Side-chain changes in a minibinder against ribosomal protein eS4

The starting design was a 76-residue helical minibinder, modelled with its N-terminal loop and parts of three helices lying against small ribosomal subunit protein eS4 from Halobacterium salinarum.

Target sequence: MTNHQKRLSVPKSWPVERKTETFTAKAGAGPHGESGVPLVVVLRDVLEYVDDTSEAQYAINTDGVLVNGDSVGDVNRPIGMFDILAFPDRDEYYRVFPDEGGRLGLTEIDADAAGSKLNKVTDKTTVSGGRTQLNFHDGSNLALDEDAYAGGDSVVVDTDTNEIVAHFQYEEGALVTAVAGQHAGDIGEIAEINVQPGSASNTVRVDDENGGFETIAEYVVVIDENFVEEDDE

Starting binder sequence: MFSKFTEKYFERIIRRFERKAEKDPAYRLLLKAFEEAQKNGDLSPLEKAKKELKKKGGKKWIFAYILLQYLKYLQQ

Predicted complex (target, then binder):
């Protein structure tokens, strides 16, 4: 039987149990790989829109929730960075943002923002017919007749048409957010990209309103205003 | 630098900016500077506004950044 730690093994001076709305990725095959969190966990445990797996299955079967504009076939579909969750019957939309400590958070967005999916280009390859395939941070890809994009860049894809509507180059002056490391969630402009010899990761110095920070290239994503969490200060 | 930025996508961003400008004079001043830059090609007022907003803190400088990048995209 499960050993319940709350009451039997905890000294009376021990703090009450801690609960967090941030979730750690634990998933198998599919988008985001091991970094993703199953959709059922998001629906039941984060949003509390369903009580159990059966309700989650009903929600996806009736298109009560869409991921990146598409119907979902599996309650265990991994959800991760920059995914868009749409609840059309509720008129509610969320984007997944990276959070401190390798965790993910949900931020409510408006319907216009929910039509625009941010993708970081992690690699590109040449495929059949001489076309360029862009590979994205979530393991998805897009094959194109043009070769205008490079690793580290971001592209915005319209969730209805699957067309690229914006392209943000990874370069000095680019607006970026950190998506991992101690600066996760921080935003600024790239001041300098330092190419490292050998297999070492390139470093990136980012200027923000508070003196800036340094991180590695793998930890930044080029963004625009549409991919910044709203701040009503 | 933007190598692609469709007019439809920019209009989405501008609608959000215009709604904020209804309540906040700083956004209205940015919108005016953007309109003048479109007419005369002079980005200097927006660049100055971005620097000043960034020094004050908050995220308003990001709107100035986006407006500047869009104007630069339209030029080349």
């Amino acid at each position: 039987m499960t050993n319940h730690q709350k009451r039997l093994s905890v000294p009376k001076s021990w703090p009450v149990e801690r609960k967090t709305e941030t979730f750690t990725a634990k998933a198998g095959a599919g988008p985001h790989g091991e970094s993703g969190v199953p959709l059922v966990v998001v629906l039941r445990d984060v949003l509390e829109y369903v009580d159990d797996t059966s309700e989650a299955q009903y929600a996806i079967n009736t298109d009560g929730v869409l991921v990146n504009g598409d119907s979902v076939g599996d309650v265990n579909r991994p959800i991760g960075m920059f995914d868009i969750l749409a609840f059309p019957d509720r008129d509610e939309y969320y984007r997944v943002f990276p959070d401190e400590g390798g965790r993910l958070g949900l931020t409510e967005i408006d319907a216009d923002a929910a039509g625009s999916k941010l993708n970081k280009v992690t690699d590109k390859t040449t495929v059949s017919g001489g076309r360029t395939q862009l590979n994205f941070h979530d393991g998805s890809n897009l094959a194109l007749d043009e070769d205008a994009y490079a690793g580290g860049d971001s592209v915005v894809v319209d969730t209805d048409t699957n067309e690229i509507v914006a392209h943000f180059q990874y370069e000095e002056g680019a607006l970026v957010t950190a998506v991992a490391g101690q600066h996760a969630g921080d935003i600024g402009e790239i001041a300098e990209i330092n190419v490292q010899p050998g297999s070492a990761s390139n470093t990136v110095r980012v200027d923000d309103e508070n003196g800036g920070f340094e991180t590695i290239a793998e930890y930044v994503v080029v963004i625009d205003e549409n991919f910044v969490e709203e701040d009503d200060e | 630098m933007f190598s692609k930025f469709t007019e439809k996508y920019f209009e989405r961003i501008i609608r959000r900016f215009e709604r904020k400008a209804e309540k906040d004079p700083a956004y209205r001043l940015l919108l005016k500077a953007f309109e003048e830059a479109q007419k005369n090609g002079d980005l200097s007022p927006l660049e100055k506004a971005k620097k000043e907003l960034k020094k004050k803190g908050g995220k308003k400088w990001i709107f100035a950044y986006i407006l500047l990048q869009y104007l630069k995209y339209l030029q080349q």

The binder's N-terminal loop paired, backbone to backbone, with target V165, H167 and Q169. Helix 1 placed Y9 against target V156, V165 and A166 and extended arginines toward nearby acidic residues. K50 and K54 of helix 3 formed salt bridges with target E189, while W61, I62 and Y65 of helix 4 gathered around target L175. All structures and effects described here were computed, and none was measured. Each mutant was built on the running best and compared with it.

Mutant 1 changed K to L at position 20 and K to R at position 59. In helix 1, K20 had only grazed target E230, while K59, in the loop before helix 4, had rested on target V228 and D231 and hydrogen-bonded to the E229 backbone. These changes within the binding region were predicted to favor binding, and both were kept. L20 settled against target E230, and R59 lay against I187 and E229. Arginine's broad, flat end may have suited this surface, although the pairing left each change's contribution unresolved.

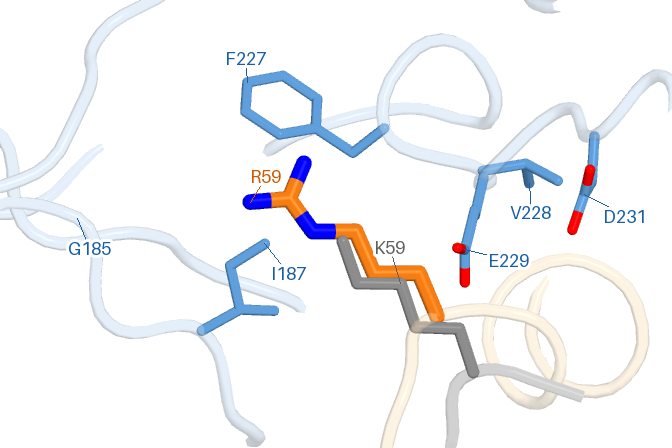
K to R at position 59, with the old side chain gray, the new one orange and target residues, including I187, V228 and E229, blue. These views use one predicted model apiece and draw its polar contacts as dashes; the text goes by what most predictions agree on, which may be fewer bonds.

Mutant 2 changed I to V at position 13, in helix 1, and F to W at position 63, in helix 4. I13 had touched target E225, and F63 target V228. The pair appeared to improve predicted binding and was carried forward. Both new residues contacted target E225, so a smaller side chain on one helix and a larger ring on the other may have fitted better around it.

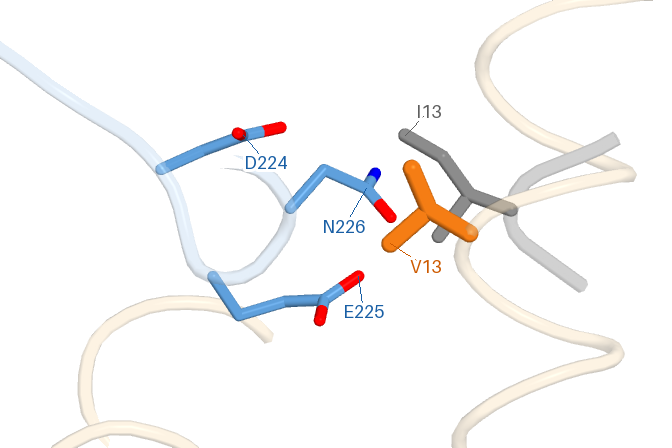
I to V at position 13, beside target D224, E225 and N226.

Mutant 3 changed F to V at position 5, where the N-terminal loop's phenyl ring had rested on target A166. Predicted affinity was about maintained, and the running best stayed as it was. V5 made only glancing contact with target V165 and A166, suggesting that the large ring contributed little here.

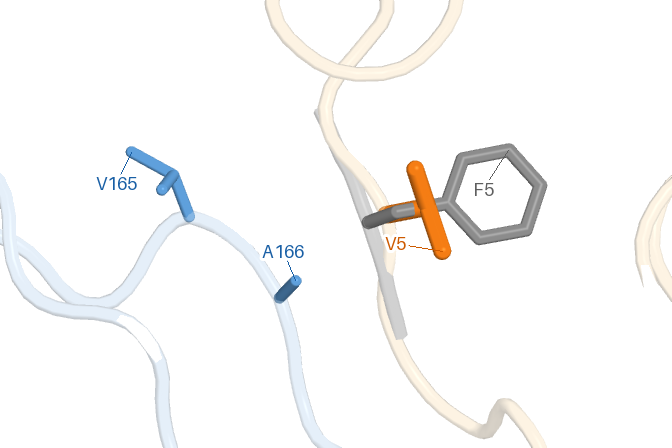
F to V at position 5, beside target V165 and A166.

Mutant 4 changed F to H at position 2 and K to V at position 4 in the same loop. F2 had lain against target F168 and D224. K4 had formed a salt bridge with target E146, a hydrogen bond with Y149 and a backbone pairing with H167. In predicted binding, the advantage went to the running best. H2 contacted target H167 and F168, and V4 kept the backbone pairing while touching I164 and V165. Valine could not replace lysine's polar contacts, a plausible cost, though either change could have been responsible.

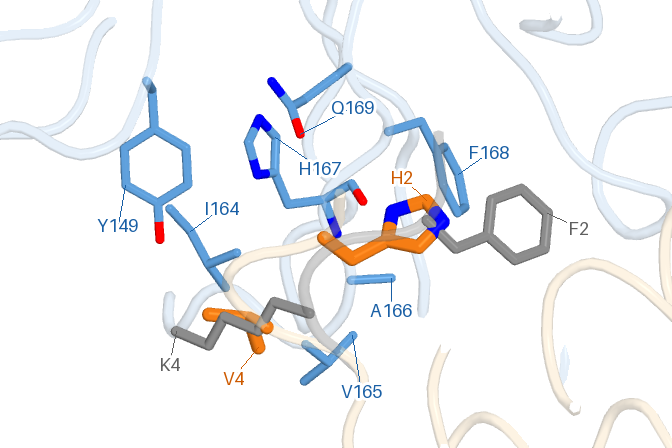
K to V at position 4 and F to H at position 2, near target Y149, I164, H167 and F168.

Mutant 5 changed F to M at position 2 and Y to A at position 65. This removed the ring lying on target F168 and D224, along with a helix 4 tyrosine that had covered target G173, A174, L175 and E189 and hydrogen-bonded to the G173 and L175 backbones. Modelled binding held roughly steady, and neither change was kept. M2 made a backbone hydrogen bond to target Q169, while A65 scarcely reached E189. The contacts did not readily explain why so large a loss was tolerated.

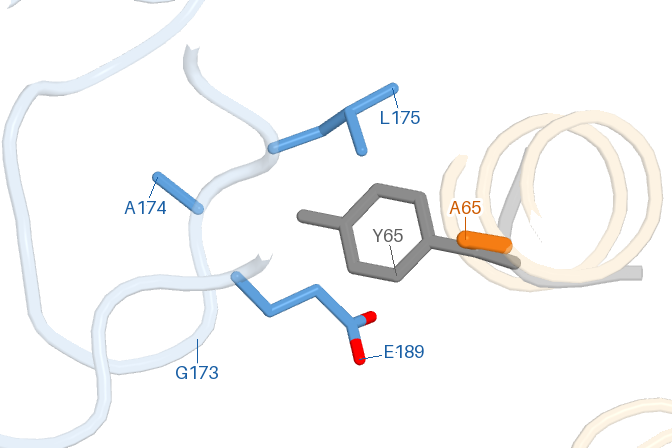
Y to A at position 65, with target G173, A174, L175 and E189.

Mutant 6 changed R to N at position 16 in helix 1, where arginine had formed salt bridges with target E225 and E230. The change had an essentially neutral influence on predicted binding and was not retained. N16 merely brushed target N226. The lost salt bridges may have been worth little, as often happens where water competes for charged groups.

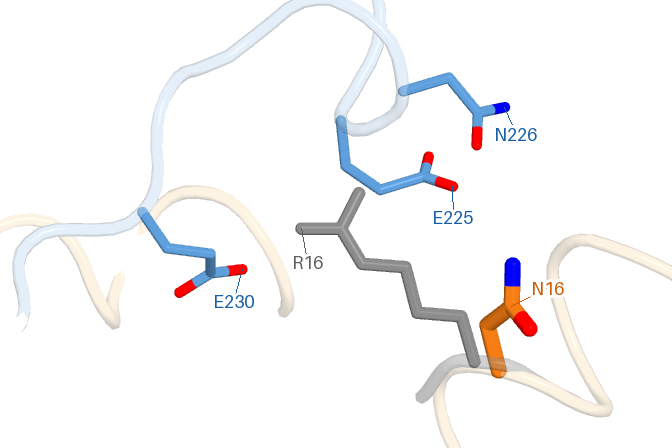
R to N at position 16, with target E225, N226 and E230.

Mutant 7 changed K to L at position 4 and K to Q at position 23. The K4 side chain had engaged target E146 and Y149, whereas K23 in helix 1 had no consistent partner on the target. The pair appeared to impair modelled binding and was dropped. L4 kept the backbone pairing and touched target A166 and H167, while Q23 remained unengaged. Loss of the polar contacts at position 4 was therefore the likelier cause.

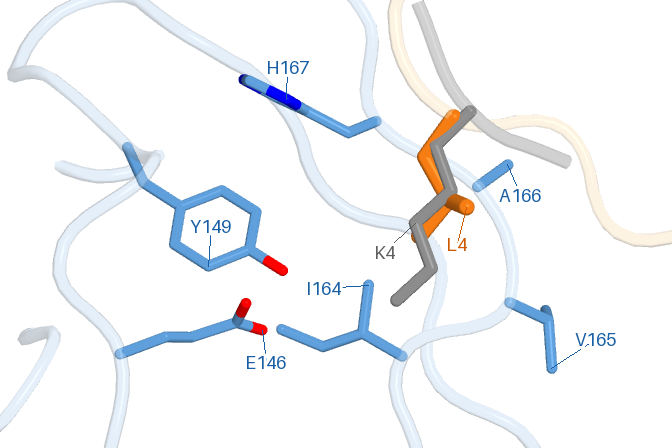
K to L at position 4, near target E146, Y149, A166 and H167.

Mutant 8 changed F to M at position 2 and K to E at position 4, replacing the ring on target F168 and D224 and the lysine paired with target E146. Predicted affinity decreased relative to the running best, which was retained. Neither new residue held a stable target contact, and neighboring backbone bonds to target H167 and Q169 disappeared. Repulsion between the new glutamate and target E146 may have loosened the loop, particularly as M2 had been tolerated in mutant 5.

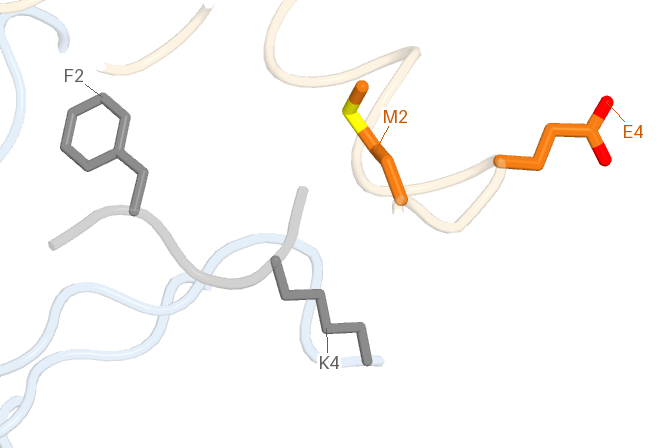
K to E at position 4 and F to M at position 2, with the old binder overlaid on the new pose and no target residue near enough to draw.

Mutant 9 changed A to S at position 26, a helix 2 site without lasting target contact. In computed binding it roughly tied with the running best and was not adopted. Serine also stayed clear of the target, which probably explained the tie.

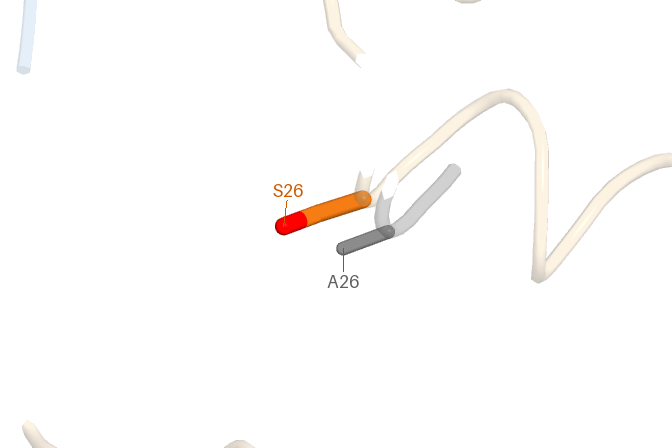
A to S at position 26, with no target residue near enough to draw.

Mutant 10 changed R to N at position 59 and I to W at position 62. In the running best, R59 had hydrogen-bonded to the target G185 backbone and lain along I187, and I62 had nestled against target L175 and I187. Predicted binding deteriorated sharply, and both changes were discarded. The binder could not be placed reliably, so no new contacts could be assigned. Tryptophan may have crowded the hydrophobic patch, and asparagine may have lacked the necessary reach.

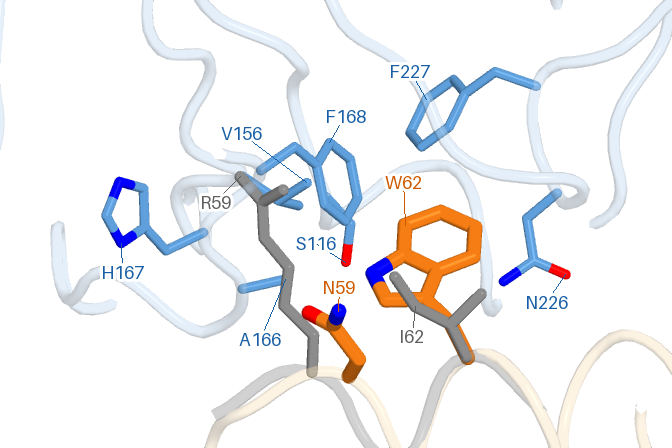
I to W at position 62 and R to N at position 59, with the old binder overlaid on the new pose and target residues including V156, F168 and F227.

Mutant 11 changed V to I at position 13 and R to K at position 59, restoring two starting residues. V13 had touched target E225, and R59 target G185 and I187. The reversions were predicted to disfavor binding and were not kept. I13 still touched target E225, but K59 exchanged the arginine's contacts for a salt bridge with target E209 and a backbone hydrogen bond to D231. Positive charge alone may thus have been insufficient at position 59.

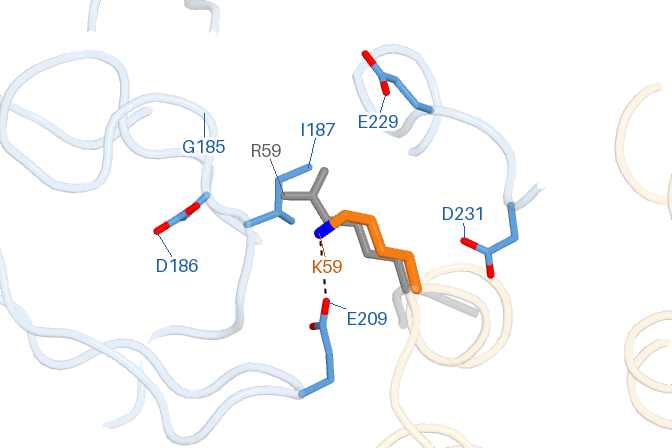
R to K at position 59, near target G185, I187, E209 and D231.

Mutant 12 changed V to I at position 13, against target E225, and R to K at position 28, a helix 2 site with no regular target partner. The pair appeared to have little effect on predicted binding, leaving the running best in place. I13 kept the E225 contact and K28 gained none. This tolerance of isoleucine pointed to position 59 as the likely source of the loss in mutant 11, and indirectly to W63 for the gain in mutant 2.

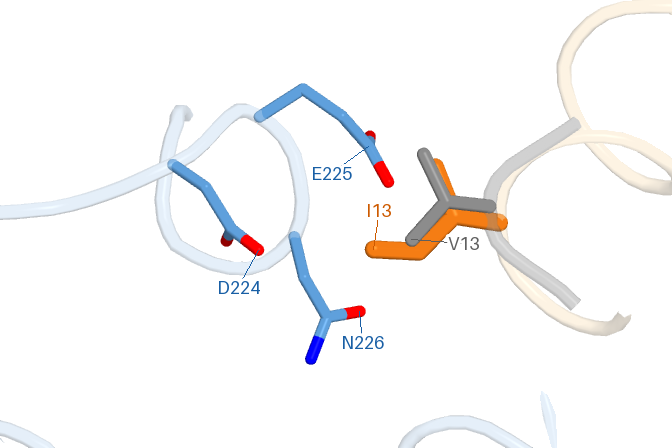
V to I at position 13, beside target D224, E225 and N226.

Mutant 13 changed R to F at position 12 and Y to D at position 65. R12 in helix 1 had touched target D112 and A113 and hydrogen-bonded to S116, while Y65 had covered the surface around target L175 and E189. Predicted affinity decreased greatly, and the mutant was set aside. The binder shifted, with F12 against target D112, A113 and N226 and D65 disengaged. Because alanine had been tolerated at position 65, loss of tyrosine alone seemed an inadequate explanation. An acid near target E189, loss of positive charge near D112, or both may have been responsible.

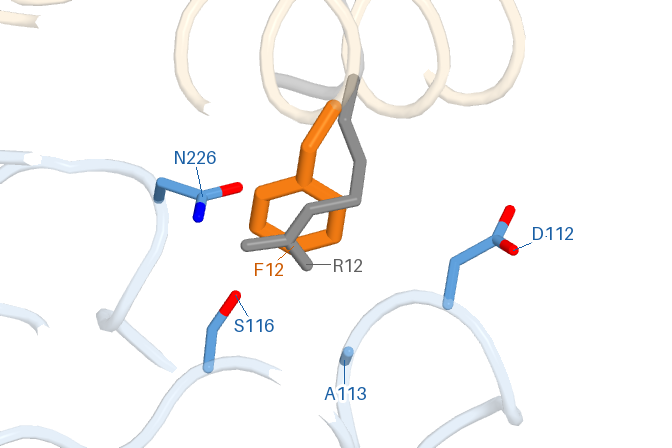
R to F at position 12, with target D112, A113, S116 and N226.

Mutant 14 changed Q to R at position 69 in helix 4, where glutamine had made no persistent target contact. In predicted binding, the advantage went to the mutant, which became the running best. R69 lay against target F168 and hydrogen-bonded to the I223 backbone, while binder Y9 and R12 gained polar contacts with target E225. The longer side chain probably reached a site where an aromatic ring and a backbone carbonyl both suited its guanidinium group.

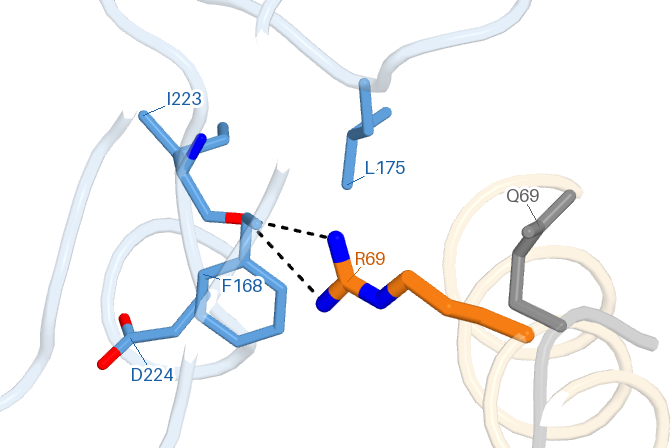
Q to R at position 69, with target F168, L175, I223 and D224.

Mutant 14 was the best design overall, with a confidently modelled interface and predicted binding far better than at the start. It carried I to V at position 13, K to L at position 20, K to R at position 59, F to W at position 63 and Q to R at position 69.

Final binder sequence: MFSKFTEKYFERVIRRFERLAEKDPAYRLLLKAFEEAQKNGDLSPLEKAKKELKKKGGRKWIWAYILLRYLKYLQQ

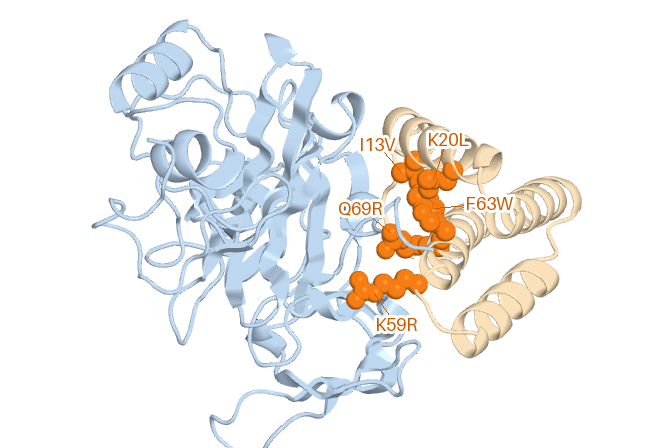
The final complex, with the target pale blue, the binder pale orange and side chains that differ from the start as orange spheres.

Overall, the predictions favored a binder that met this acidic target with basic side chains offering more than charge: K4, which could reach target E146 and Y149, R59 at target G185 and I187, and R69 at target F168 and I223. The favored design also retained backbone pairing with target V165 and H167, an aromatic Y9 near target V156, and hydrophobic W61 and I62 over target L175, although Y9 and W61 were never varied. W63 and L20 belonged to favorable pairs but were not tested alone, and positions 5, 16 and 65 tolerated smaller uncharged residues. On the evidence of paired changes, the predictions argued against hydrophobic or acidic residues at position 4, lysine or asparagine at 59, a bulky ring at 62, and phenylalanine at 12 combined with aspartate at 65.